Engineer: The target is HicA, the toxin of a bacterial toxin-antitoxin pair. Its sequence is: MPMKVREILKLLKQDGWYEVEQEGSHRQFKHPVKKGKVTVPVHSKNDDLTPRTEKSILKQAGLI

The starting design is a 92-residue minibinder: SRRRRLERIAQRIAERLLRRAEREARRRGLAHDVSGEHQARVTEQITERARAEMERMGLSEEDIAETLLLIVYIAVTHLERVKEAAERAAAQ

A model of the two together, with the target as the first chain:
């Protein structure tokens, strides 16, 4: 069952990611101790993520 | 305990840095700004300042990392509540 955008945003916040900028529908996140950035496309927080996009976000965050 | 000590440090630093950010916003005429762009800038600024402060305090790298997670969580949660309150007031 795909995650909704709001669910992955909550998971990122719980792991320590915070938003640093937004370019159009894309929000970018940094972590105070993890390196790199995570990018999340947000058109509506109620949208389902595609499985490919969900996996990409989780990989960027080091959660998988 | 060590965890309770770090929680107290995180609370004090986050509160002080959030008050500082609010004063800076007032001086710039941005006290009402709840945009995501503004709040992201405030969060990053708080993170950078908090790290520098804890380095000056002589905390270990491990303690700094743990305390930063707490500070960022406190700051982001506070800023989200401010945004929600402003949006609720505007909808009435």
């Amino acid at each position: 069952m795909p995650m909704k955008v709001r669910e992955i945003l909550k998971l990122l916040k719980q792991d320590g990611w915070y938003e640093v900028e937004q370019e159009g529908s894309h929000r970018q996140f940094k972590h105070p101790v993890k390196k790199g950035k995570v990018t999340v496309p947000v058109h509506s927080k109620n949208d389902d993520l595609t499985p490919r996009t969900e996996k990409s976000i989780l990989k960027q965050a080091g959660l998988i | 305990s060590r965890r309770r000590r770090l929680e107290r440090i995180a609370q004090r630093i986050a509160e002080r840095l959030l008050r500082r950010a609010e004063r800076e916003a007032r001086r710039r005429g941005l006290a009402h700004d709840v945009s995501g762009e503004h709040q992201a800038r405030v969060t990053e600024q708080i993170t950078e300042r908090a790290r520098a402060e804890m380095e000056r305090m002589g905390l270990s790298e491990e303690d700094i990392a743990e305390t930063l997670l707490l500070i960022v969580y406190i700051a982001v949660t506070h800023l989200e509540r401010v945004k929600e309150a402003a949006e609720r007031a505007a909808a009435q």

Which part of HicA is the site?

Analyst: It spans the target's helical Lys13, Gln14 and Asp15, strand residues Tyr18 through Gln22 and Lys30, and loop residues Gly16, His31, Pro32 and Val33. Every structure and outcome here is a computed prediction, with no binding measurements behind it. Each variant is compared with the template, meaning the best design so far.

Engineer: What does R51M do in the binder's second helix?

Analyst: Predicted binding is reduced. Methionine keeps a long side chain but drops arginine's positive charge. Neither design has a reliable placement on HicA, so contacts cannot explain the difference.

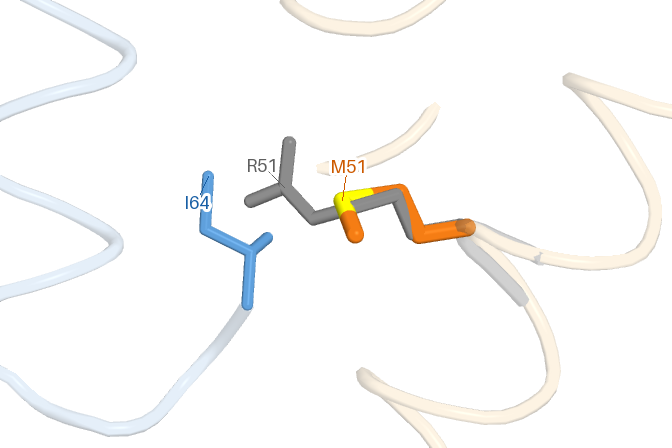
R51M near target Ile64, with the old binder laid onto the new pose, the old side chain gray, the new one orange and the target blue. These views use one predicted model apiece and draw its polar contacts as dashes; the text goes by what most predictions agree on, which may be fewer bonds.

Engineer: And T77W, in the third helix?

Analyst: It comes out behind in the prediction. A small hydroxyl-bearing side chain becomes a bulky aromatic one, but the pose is uncertain before and after, leaving the cause open.

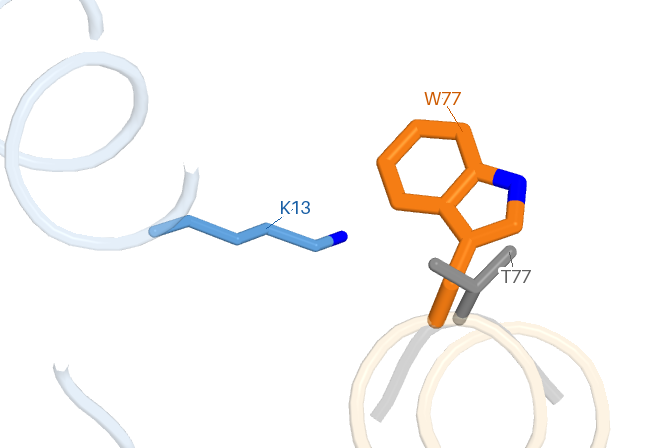
T77W beside target Lys13.

Engineer: How about E44Q, in the second helix?

Analyst: This variant underperforms in silico, so the starting design remains the template. Glutamine has roughly glutamate's shape without its charge. Again there is no dependable interface from which to read a reason.

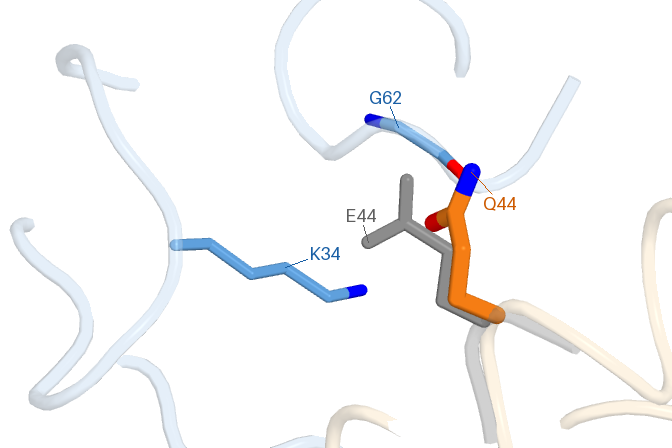
E44Q with target Lys34 and Gly62, the old binder laid onto the new pose.

Engineer: What happens with L69S, in the third helix?

Analyst: Predicted binding is greatly improved, and this variant becomes the template. With leucine the binder has no settled position; now it docks, and its Ser69 hydrogen-bonds to target His31. A small polar side chain probably fits against this loop where leucine is too bulky and offers no hydrogen bond.

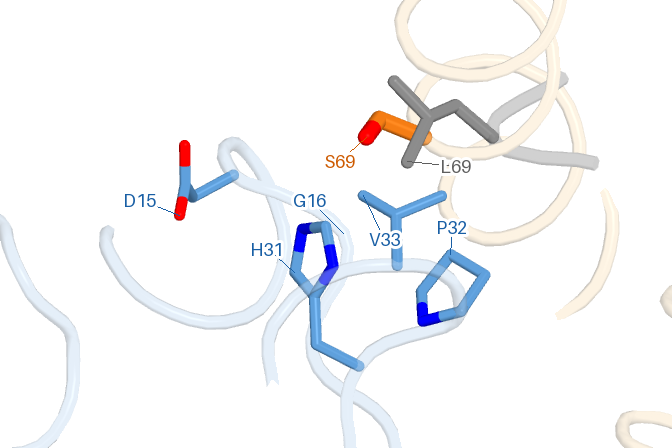
L69S among target Asp15, Gly16, His31, Pro32 and Val33.

Engineer: What about S69A at that same position?

Analyst: It falls far behind in the prediction. Removing the hydroxyl removes the bond to target His31, and alanine only grazes that residue, Asp15, Gly16 and Pro32. Smallness alone seems insufficient, which points to the hydrogen bond as an important part of serine's contribution.

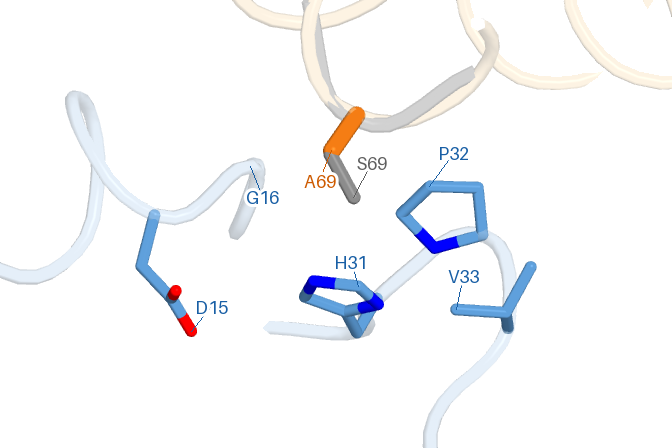
S69A with target Asp15, Gly16, His31, Pro32 and Val33.

Engineer: How does L68S fare, one position earlier?

Analyst: Predicted binding is sharply reduced. The binder's Leu68 rests against target Pro32, and with serine the pose becomes uncertain. Proline's ring presents a nonpolar surface, which a short polar side chain is probably unable to cover.

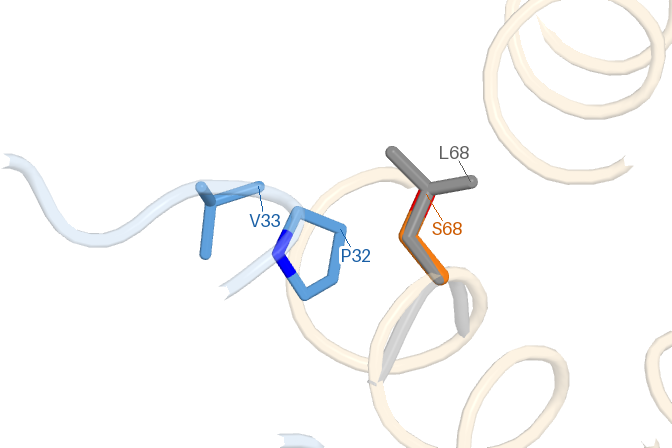
L68S near target Pro32 and Val33, the variant laid onto the earlier design's pose.

Engineer: And A65T, also in the third helix?

Analyst: It underperforms in silico. Either side chain touches target Val33, but two hydrogen bonds disappear elsewhere: binder Arg51 to the backbone of target Pro32, and binder Ser69 to target His31. The larger, branched threonine may nudge the binder away from this loop.

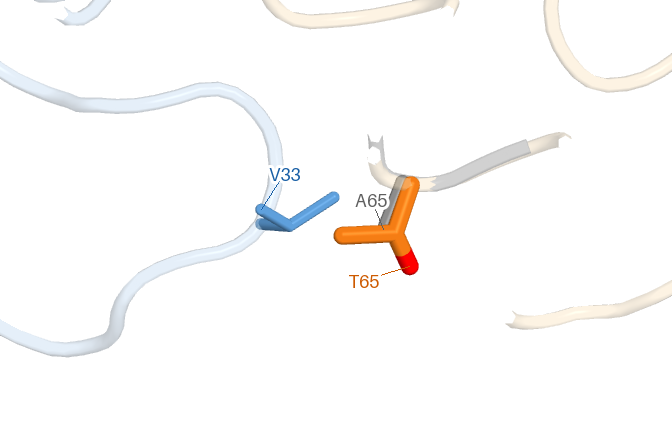
A65T beside target Val33.

Engineer: What does V72T do further along that helix?

Analyst: It comes out far behind in the prediction. Both residues sit against target Gly16, Tyr18 and Pro32, so the contacts alone do not explain it. Threonine swaps a methyl for a hydroxyl, and burying that polar group between an aromatic ring and a proline is plausibly costly.

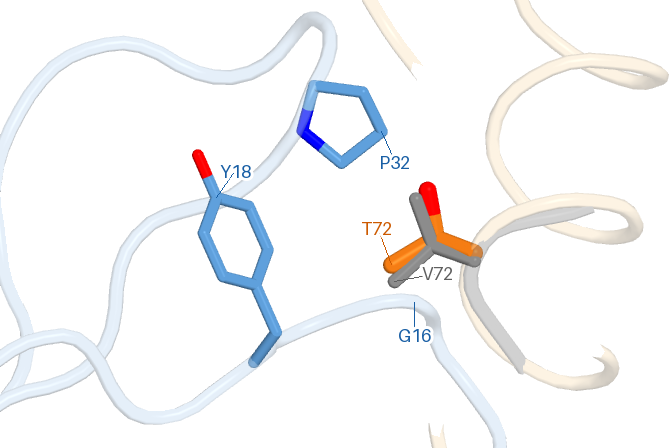
V72T with target Gly16, Tyr18 and Pro32.

Engineer: How about Q45R, in the second helix?

Analyst: Predicted binding is essentially unchanged, and the template keeps Gln45. Neither glutamine nor arginine makes a lasting contact with HicA, which may be why the added charge matters so little.

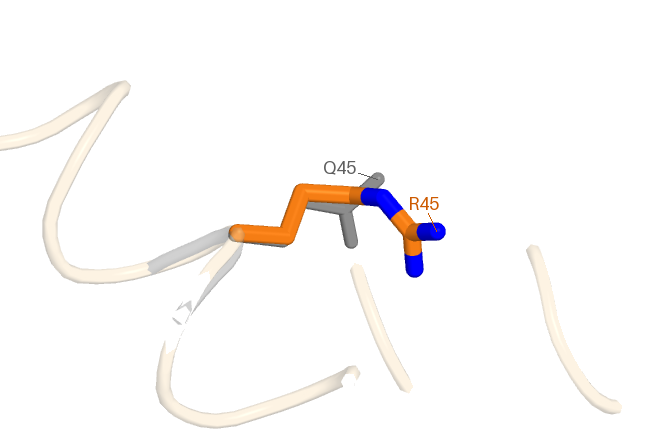
Q45R, with no target residue close enough to draw.

Engineer: What happens with T43V nearby?

Analyst: It outperforms the template in silico and is carried forward alongside L69S. Binder residue 43 lies against target Tyr18 in both cases. Replacing the hydroxyl with a methyl keeps the branched shape and probably gives the aromatic ring a better nonpolar partner.

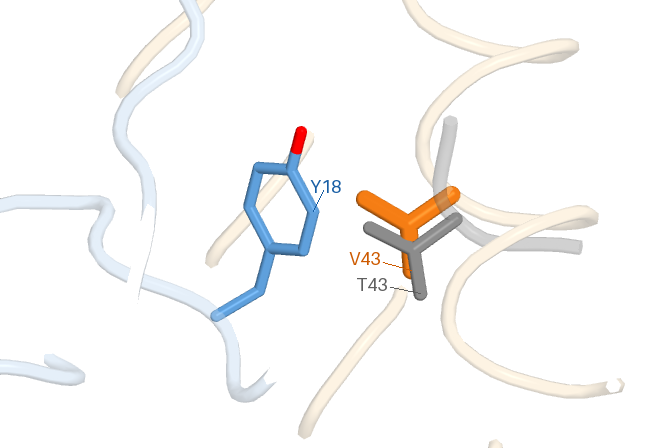
T43V beside target Tyr18.

Engineer: And L68V, back in the third helix?

Analyst: Predicted binding is greatly reduced. In this template, Leu68 covers both Pro32 and Val33 of the target, whereas the valine variant cannot be placed reliably. Valine is nonpolar but shorter. Taken with the serine result, this suggests the position needs leucine's reach as well as its hydrophobicity.

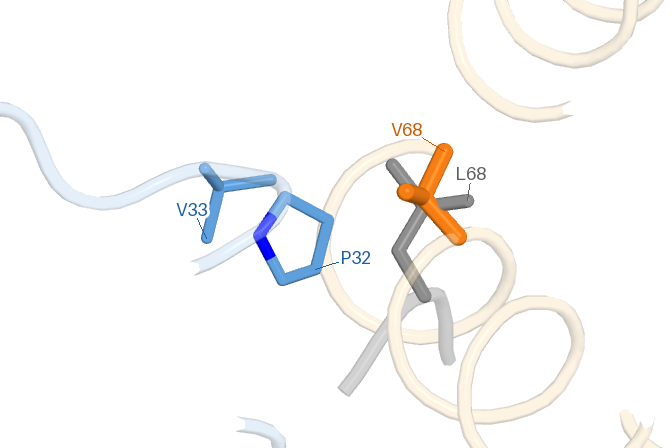
L68V with target Pro32 and Val33.

Engineer: How does R51Y fare in the second helix?

Analyst: The prediction puts it far behind. The binder's Arg51 hydrogen-bonds to the backbone of target Pro32, while tyrosine finds no consistent partner. Binder Leu68 also loses touch with target Val33. Arginine's long, flexible side chain likely reaches a backbone carbonyl that the rigid ring cannot, helping hold the loop close.

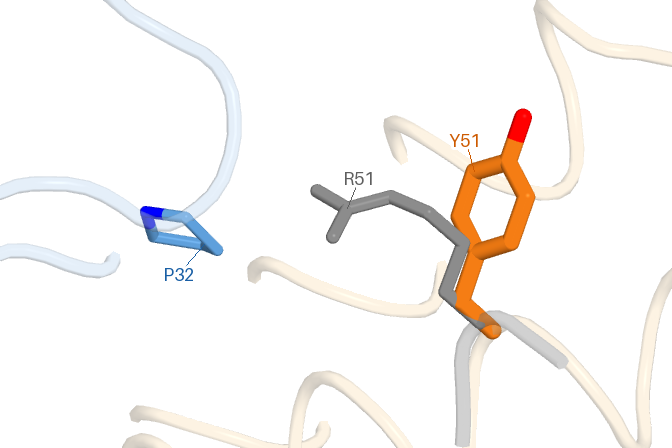
R51Y near target Pro32.

Engineer: What about S69N, in the third helix?

Analyst: It underperforms by a wide margin in silico. The docked arrangement, with binder Ser69 bonded to target His31, gives way to an uncertain one. Asparagine can form hydrogen bonds, but it is larger and presents them differently. With leucine and alanine also behind serine, the position appears to need both compactness and a well-placed hydroxyl.

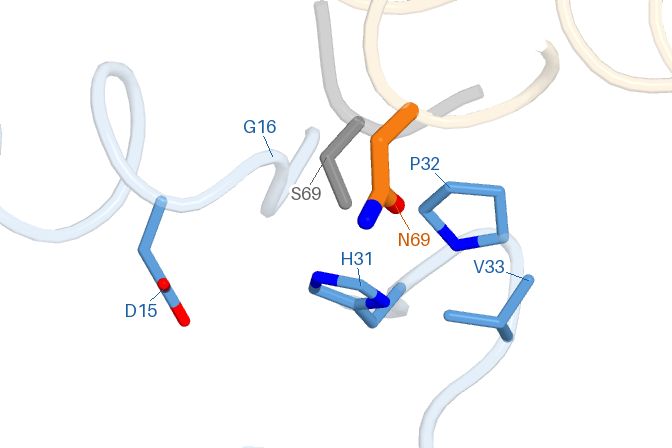
S69N among target Asp15, Gly16, His31, Pro32 and Val33.

Engineer: What does E44L do in the second helix?

Analyst: Predicted binding is strongly reduced. The binder's Glu44 both leans on target Tyr18 and hydrogen-bonds to it, and with leucine no trustworthy pose emerges. Leucine could offer nonpolar contact, but its side chain cannot accept a bond from the tyrosine hydroxyl, which may be the important loss.

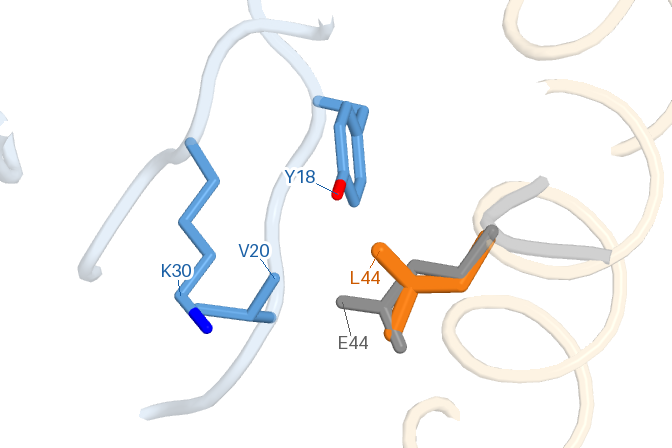
E44L with target Tyr18, Val20 and Lys30, the variant laid onto the earlier design's pose.

Engineer: And E44Y at the same spot?

Analyst: That also lands far behind in the prediction. Glutamate's pairing with target Tyr18 is replaced by an unresolved interface. Tyrosine can hydrogen-bond, yet it is bulky and neutral. Glutamine, leucine and tyrosine all lack the negative charge, so the carboxylate may be what counts, though the glutamine comparison comes from designs without a settled pose.

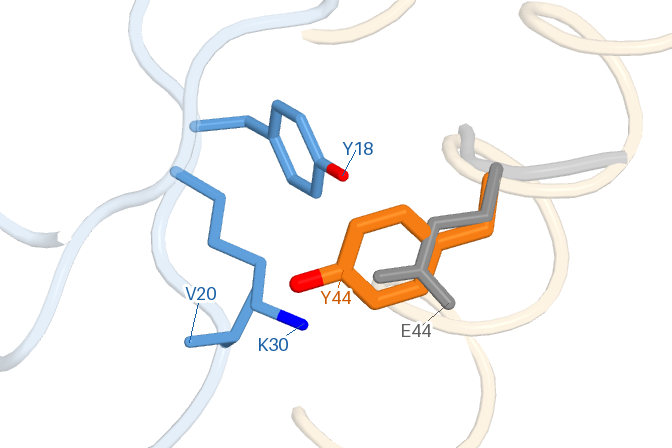
E44Y with target Tyr18, Val20 and Lys30, the variant laid onto the earlier design's pose.

Engineer: How about G36L, earlier in the second helix?

Analyst: Predicted binding is improved, and the mutation joins the template. Glycine has no persistent contact with HicA, whereas leucine reaches target Glu19, Val20 and Glu21. It probably helps by extending the interface along that strand, and it may also steady the helix, since leucine favors helical structure more than glycine does.

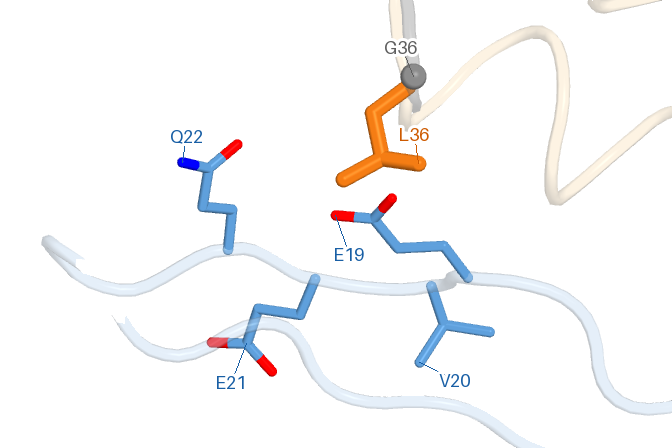
G36L with target Glu19, Val20, Glu21 and Gln22.

Engineer: Which design is best overall?

Analyst: The one combining L69S, T43V and G36L. It comes out far ahead of the start in the prediction, with a confidently modelled interface. Its sequence is: SRRRRLERIAQRIAERLLRRAEREARRRGLAHDVSLEHQARVVEQITERARAEMERMGLSEEDIAETLSLIVYIAVTHLERVKEAAERAAAQ

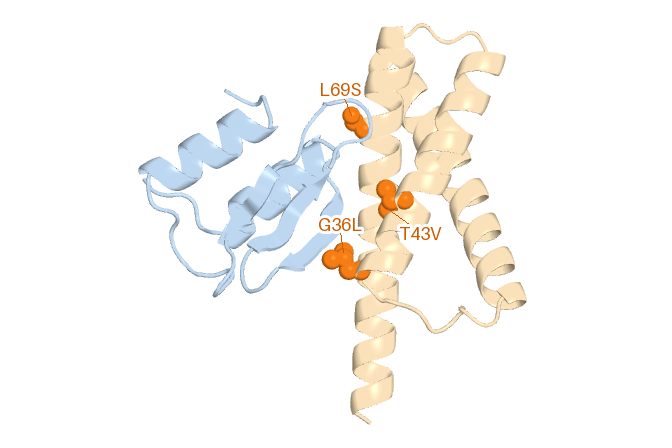
The whole final complex, with HicA pale blue, the binder pale orange and the side chains from G36L, T43V and L69S as orange spheres.

Engineer: So what does this target want from a binder?

Analyst: The predictions favor nonpolar coverage of the target's strand and loop by the binder's second and third helices. Binder Val43 and Val72 meet target Tyr18, Leu68 spans target Pro32 and Val33, and Leu36 lies along the strand around target Val20. Beside target Val33, the small Ala65 is preferred to threonine.

They also favor specific polar partners: a compact Ser69 for target His31, a long Arg51 for the backbone of target Pro32, and an acidic Glu44 for target Tyr18. In the final model, Glu44 also forms a salt bridge with target Lys30.

Other modelled contacts surround these, though their individual worth is not established. Binder Ala40 touches target Val20, and Thr47 touches target Pro32. Target Lys13 lies against binder Tyr73 and Val76, hydrogen-bonds to Thr77 and pairs with the charge of Glu80.

On the binder, the predictions argue against hydroxyls at 43 and 72, shorter side chains at 68, extra bulk at 65 or 69, and giving up the Ser69 hydroxyl, the Glu44 carboxylate or Arg51.